User: The target is the biotin carboxyl carrier protein of acetyl-CoA carboxylase from Leuconostoc mesenteroides, possibly just one domain of it.

Target: MRDIMDQSNQARYIVSPTIGTFYSSSDPNSAPFVAVGQKVTKSTVVGIVEAMKMMTNILADGDGVIAEILVTNGEAIEYGQKLFRLG

Starting minibinder, 70 residues: SREFLRLYRQYRRLLRLLRAAERGELPPPKSPAAEAIRNPHERRNALRQVREAERYFREHPRELARARAQ

Predicted structure:
């Protein structure tokens, strides 16, 4: 049996839809929207990006399980930046 | 403000990448944005983001002037 092909383009990521600042929860006193091991669907909110005096929900945009969190609360994020990996 | 300056710098980086892509000169992806805009759909979405940012900056001319002087 050949090794499973290493095709990084098959990895699934939730990416930033905008430039701005990432927040992991709705406010400083709330638990994060998601944690590693959590099931998500396309409509699940996984974070917030703040830019231009506006808050935009970041959706998982697909079904899966959060395998890894690649971003930190309060981090400046770029367009298309990988924020979460789905398993 | 510091948040405005940060946003302006993020916008400039994205705009430079999009201009390079238009010229066929996009470097190997060393940033999330560079990687994303190799995909034509992502490139169009990034252009919309740039246009939104430009509209926002036009509504804040003093802050824009300060950011450009930095």
């Amino acid at each position: 049996m050949r090794d499973i092909m290493d095709q990084s383009n098959q990895a699934r990521y939730i990416v930033s839809p905008t430039i701005g600042t990432f927040y992991s929860s709705s406010d400083p006193n709330s638990a994060p929207f998601v944690a590693v091991g959590q099931k998500v669907t396309k409509s699940t909110v996984v974070g917030i990006v703040e830019a231009m005096k506006m808050m935009t929900n970041i959706l998982a945009d697909g079904d899966g399980v959060i395998a890894e969190i690649l971003v930190t609360n309060g981090e400046a994020i770029e367009y298309g930046q990988k924020l979460f990996r789905l398993g | 403000s510091r948040e405005f300056l940060r946003l302006y710098r993020q916008y400039r980086r994205l705009l430079r990448l999009l201009r390079a892509a238009e010229r066929g000169e996009l470097p190997p992806p060393k940033s999330p944005a560079a990687e994303a805009i190799r995909n034509p759909h992502e490139r169009r979405n990034a252009l919309r983001q740039v246009r939104e940012a430009e509209r926002y900056f036009r509504e804040h001319p003093r802050e824009l002037a300060r950011a450009r002087a930095q």

What is the site like?

Expert: It spans strands and loops, with the target's Val15, Pro17, Ile19, Met52 and Tyr79 offering hydrophobic surface and its Glu50, Asp61 and Glu78 carrying negative charge. All structures and outcomes here are computed by a prediction model rather than measured in an assay.

User: What do the binder mutations Gln10→Arg/Glu35→Val/Ala36→Trp do, in helices 1 and 2?

Expert: The variant ranks worse than the start and has no reliable pose. Originally, Gln10 hydrogen-bonds to the target backbone at Gly20 and Ile77, and Ala36 rests against target Tyr79. Larger side chains may not fit there.

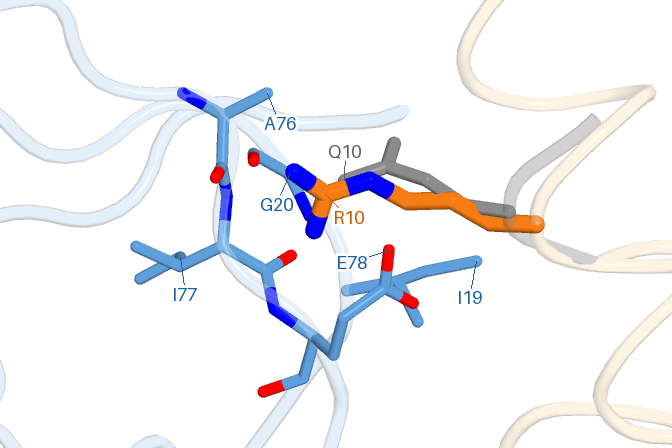
Gln10→Arg overlaid on the earlier pose near target Ile19, Gly20 and Ile77, with the old side chain gray, the new orange and target residues blue. Only one of the repeated predictions is pictured each time, with dashes for its possible hydrogen bonds; the text counts only contacts that most of the models share.

User: And Asn45→Phe, in helix 3?

Expert: It scores below the start. Asn45 lies against target Tyr79, but the phenylalanine variant cannot be placed confidently, so contacts offer no explanation.

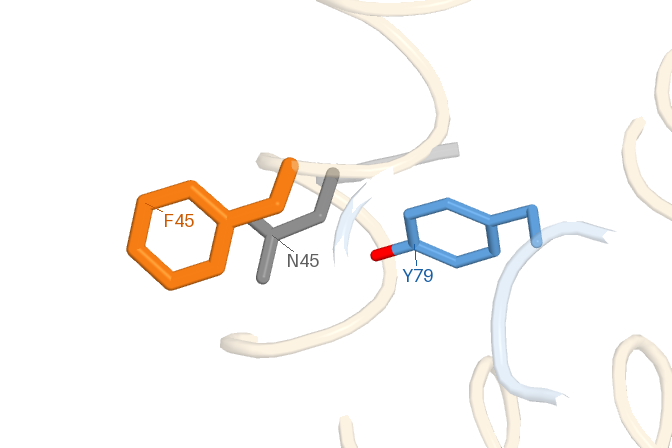
Asn45→Phe beside target Tyr79.

User: What about Gln10→Tyr/Glu42→Leu?

Expert: This ranks far better and becomes the running best. The pose shifts, and Tyr10 gives up glutamine's hydrogen bonds while touching target Ile19 and Tyr79. In helix 3, Leu42 keeps the backbone hydrogen bond to target Tyr79 and trades glutamate's side-chain bond for packing against that ring and target Val15. Covering hydrophobic surface plausibly helps, though neither mutation is tested alone.

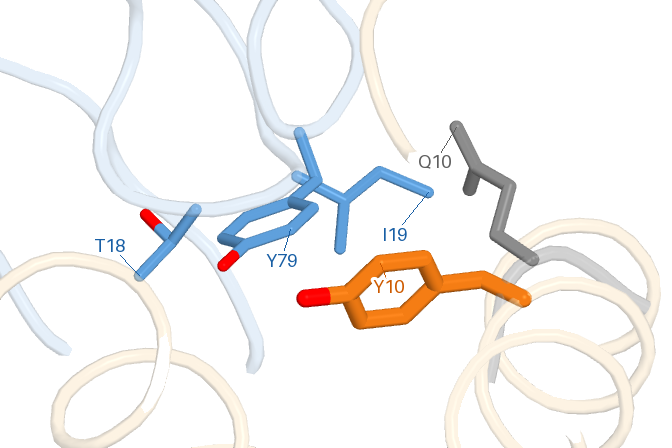
Gln10→Tyr near target Ile19 and Tyr79, with the old binder overlaid on the new pose.

User: How does Tyr10→Gln/His41→Arg/Asn45→Phe fare?

Expert: It scores above the running best, and all three mutations carry forward. Gln10 retains contact with target Ile19. Arg41 forms a salt bridge with target Asp61, where histidine had no steady partner. Phe45 covers target Pro17, Thr18 and Thr56, while asparagine reached only Pro17. Phenylalanine ranked worse earlier, so any benefit may depend on the shifted pose or accompanying mutations.

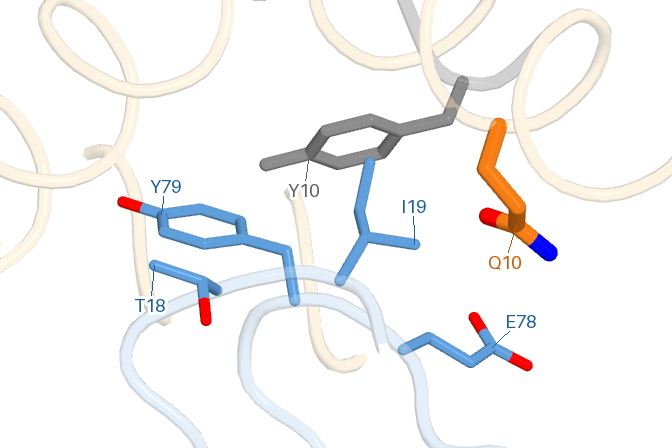
Tyr10→Gln near target Ile19, Glu78 and Tyr79.

User: And Leu42→Gln/Phe45→Asn/Leu47→Arg?

Expert: That ranks far worse. Gln42 loses leucine's packing with target Val15 and Pro17, and Asn45 no longer reaches target Thr18 or Thr56. Position 47 has no steady contact either way. Polar side chains probably cover this patch poorly.

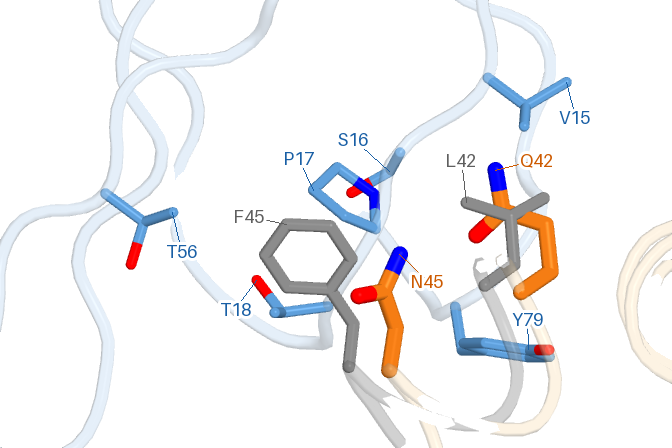
Leu42→Gln/Phe45→Asn near target Val15, Pro17 and Thr56.

User: What happens with Arg41→Pro/Phe45→Met/Ala53→Lys?

Expert: The variant scores far below the running best. Pro41 loses the salt bridge to target Asp61, and Met45 keeps only target Pro17, suggesting that a flexible chain replaces the ring poorly. Lys53 touches target Met52, as alanine did.

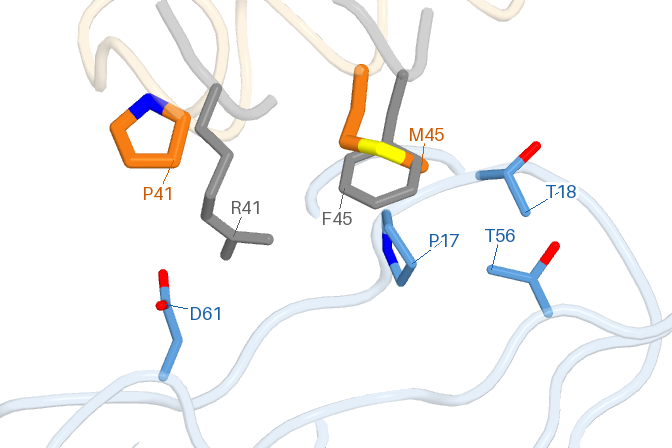
Arg41→Pro/Phe45→Met near target Pro17, Thr56 and Asp61.

User: Ala36→Trp/Phe45→Asp/Gln49→Phe?

Expert: It ranks far worse, with no dependable pose. In the running best, Gln49 hydrogen-bonds to the backbone of target Ile19, which a phenylalanine side chain cannot do. Aspartate may also bring charge to a largely nonpolar contact, and tryptophan may crowd target Tyr79.

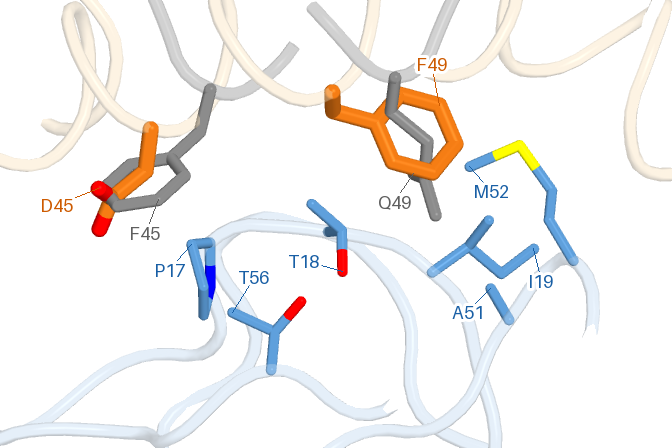
Phe45→Asp/Gln49→Phe near target Pro17, Ile19 and Met52.

User: How about Pro32→Ser/Ala33→Met, in helix 2?

Expert: This scores far below the running best. Pro32 sits against target Gly80 and Ala33 grazes target Tyr79, but the variant's placement is uncertain. Lost rigidity or added bulk could be responsible.

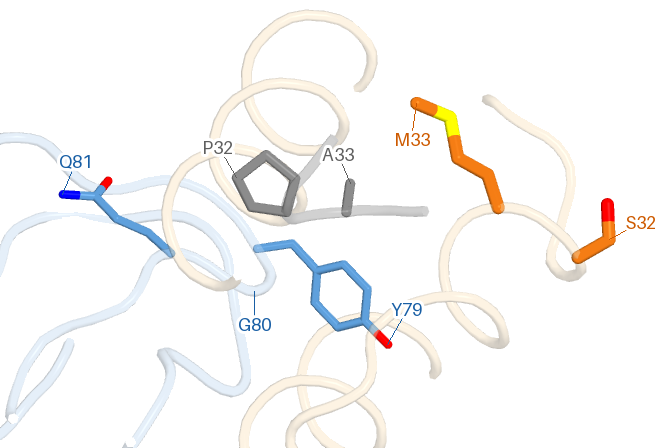
Pro32→Ser/Ala33→Met overlaid on the earlier pose near target Tyr79, Gly80 and Gln81.

User: And Leu47→Ile, in helix 3?

Expert: It ranks better and becomes the running best. Neither side chain contacts the target steadily, so the contacts do not explain the gain.

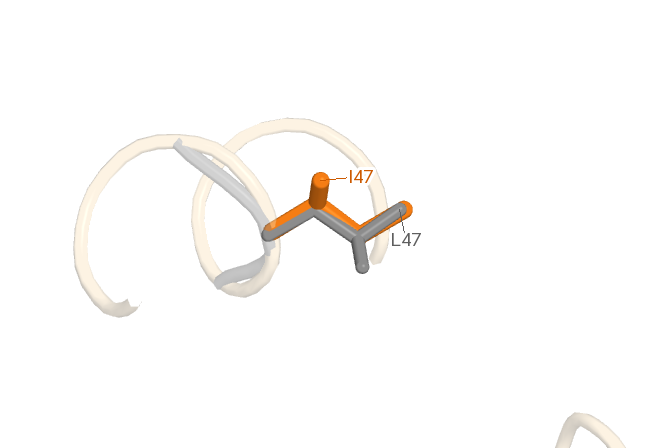
Leu47→Ile, with no target residue close enough to draw.

User: What does Ala36→Leu/Gln49→Arg do?

Expert: The pair ranks far worse, and its new contacts cannot be predicted reliably. Ala36 fits against target Tyr79, and Gln49 among target Thr18, Ile19 and Met52. The replacements may be too large, and arginine adds charge beside hydrophobic residues.

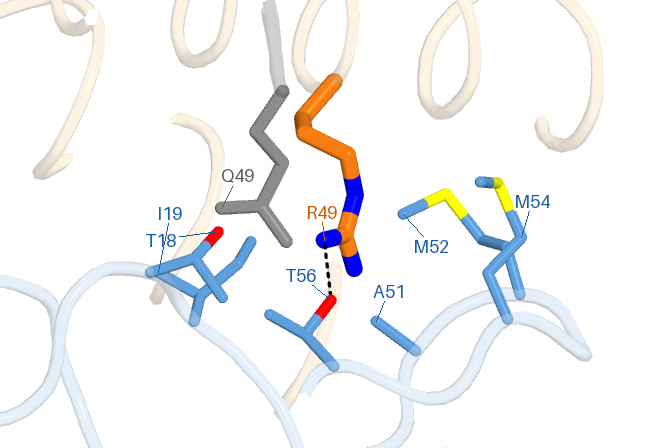
Gln49→Arg near target Thr18, Ile19 and Met52.

User: Leu42→Phe/Phe45→Tyr/Glu52→Asp?

Expert: It scores far below the running best, without a trustworthy pose. Leu42 and Phe45 both meet target Pro17, where an extra ring or hydroxyl may not fit. Shortening Glu52 could also cost its contact with target Met54.

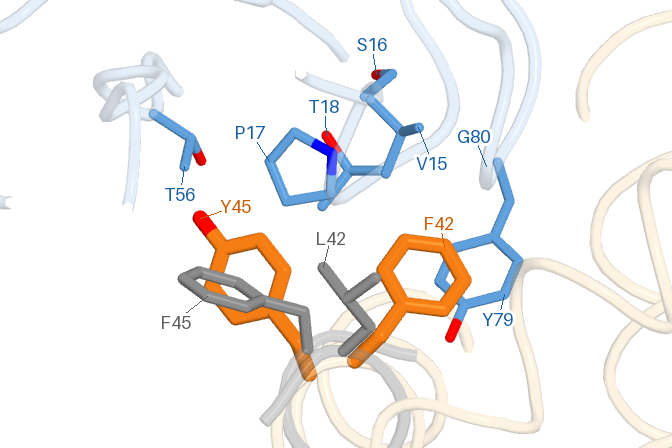
Leu42→Phe/Phe45→Tyr overlaid on the earlier pose near target Val15, Pro17 and Thr56.

User: What about Arg48→Tyr/Gln49→Leu/Tyr56→Trp?

Expert: This variant ranks far worse, and its docking is unresolved. Beforehand, Arg48 only brushes target Thr56, while Gln49 and Tyr56 both touch target Met52. Leucine cannot supply glutamine's hydrogen bond, but the mutations' effects cannot be separated.

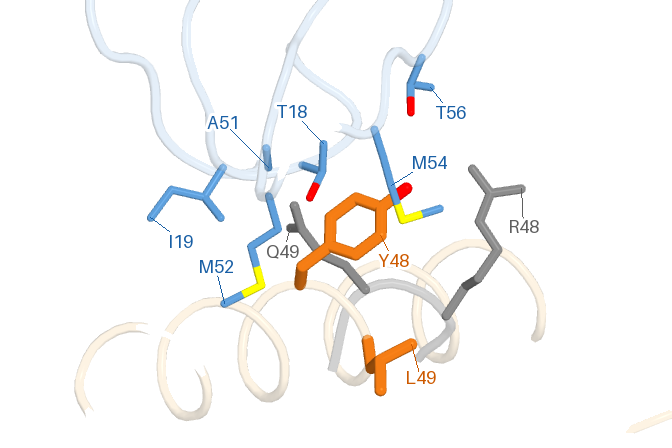
Arg48→Tyr/Gln49→Leu near target Ile19, Met52 and Thr56.

User: And Ala36→Gly/Leu42→Thr/Phe45→Asn?

Expert: Together they score far below the running best. Thr42 loses target Val15 and Pro17, and Asn45 loses target Thr18 and Thr56. New hydrogen bonds appear, including one from Gly36's backbone to target Tyr79, but apparently cannot make up for the packing.

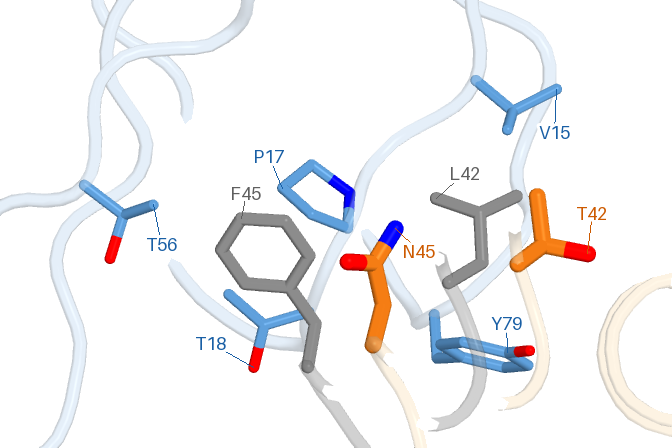
Leu42→Thr/Phe45→Asn near target Val15, Pro17 and Thr56.

User: How does Gln49→Phe/Ala53→Gly compare?

Expert: It ranks about level, so the running best stays. Phe49 loses the hydrogen bond but still lies against target Ile19 and Met52, while Gly53 hardly reaches that methionine. Aromatic packing may compensate for the missing bond.

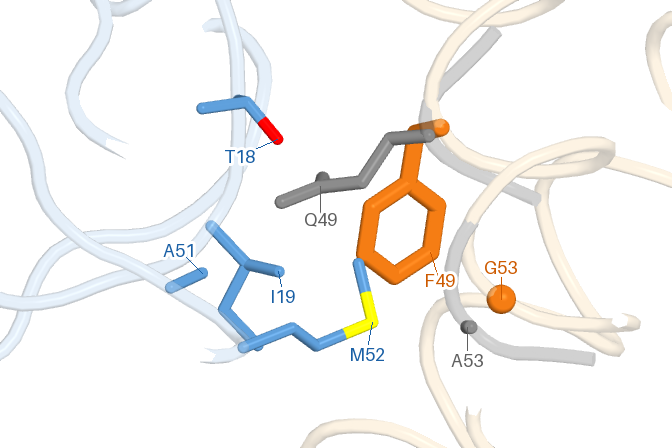
Gln49→Phe/Ala53→Gly near target Ile19 and Met52.

User: Leu42→Phe/Glu52→Gly?

Expert: That ranks far worse and yields no credible pose. Phenylalanine may overfill leucine's place by target Val15 and Pro17. Glycine removes the side chain touching target Met54 and may loosen helix 3. Both Phe42 variants also alter Glu52, so the cause remains open.

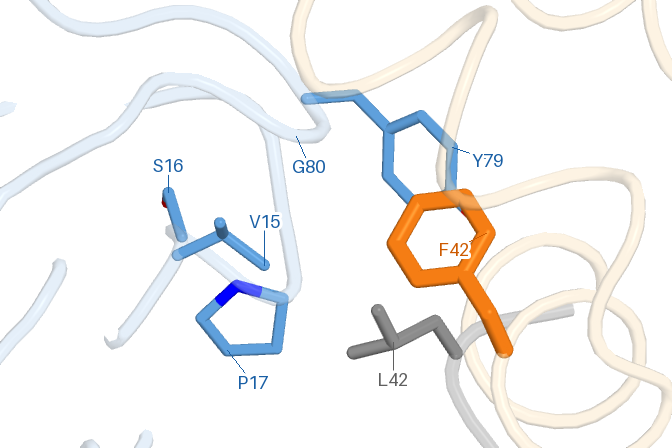
Leu42→Phe overlaid on the earlier pose near target Val15, Pro17 and Tyr79.

User: And Leu42→Thr/Gln49→Ala?

Expert: It scores far below the running best. Thr42 keeps the backbone bond to target Tyr79 but loses leucine's packing. Ala49 loses glutamine's hydrogen bond and only skims target Pro17 and Thr18. A new salt bridge between binder Glu35 and target Lys82 seems insufficient to offset this.

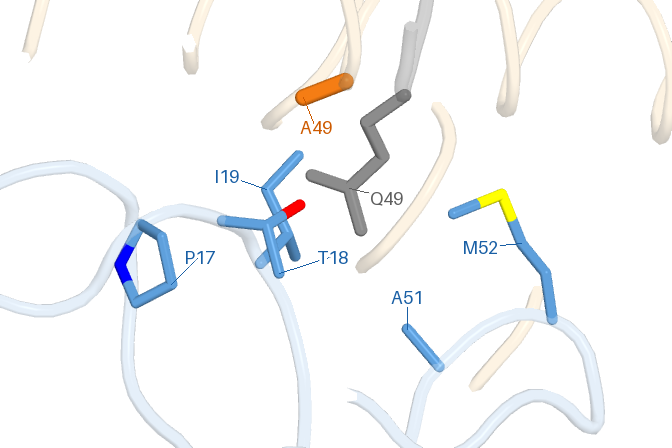
Gln49→Ala near target Thr18, Ile19 and Met52.

User: Which design is best overall?

Expert: The one carrying His41→Arg/Glu42→Leu/Asn45→Phe/Leu47→Ile, with Gln10 restored. It ranks far better than the start, and its interface is confidently predicted.

Final sequence: SREFLRLYRQYRRLLRLLRAAERGELPPPKSPAAEAIRNPRLRRFAIRQVREAERYFREHPRELARARAQ

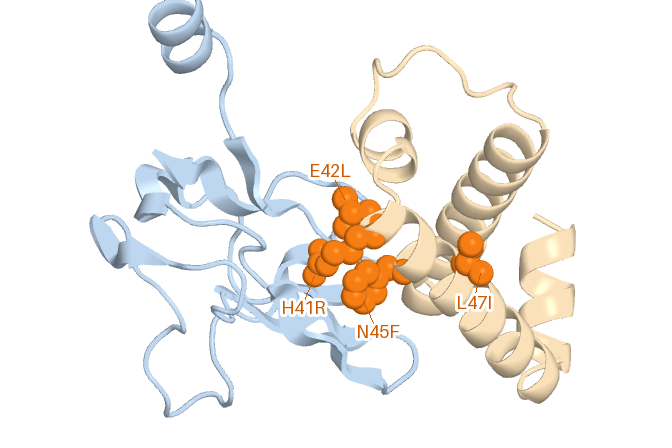
The whole final complex, with the target pale blue, the binder pale orange and side chains that differ from the start as orange spheres.

User: What does this target want from a binder?

Expert: The predictions favor closely fitted hydrophobic side chains on helix 3: leucine at 42 against target Val15 and Pro17 and, alongside it, phenylalanine at 45 over target Pro17, Thr18 and Thr56. They also favor arginine at 41 opposite target Asp61. These preferences come from combined mutations, and only isoleucine at 47 earns a gain alone.

Binder position 49 appears to need an uncharged side chain reaching target Ile19 and Met52. Glutamine adds a hydrogen bond, and phenylalanine is tolerated in one pairing. Around target Tyr79, the best design keeps packing from binder Leu14, Ala36, Ile37 and Ala46, plus backbone hydrogen bonds from Leu42 and Arg43.

With the same caution about combined mutations, the predictions disfavor polar or aromatic residues at binder position 42, replacing Phe45 once Leu42 is present, bulk at 36, and arginine, leucine or alanine at 49. They generally favor preserving the hydrophobic packing over adding polar contacts elsewhere.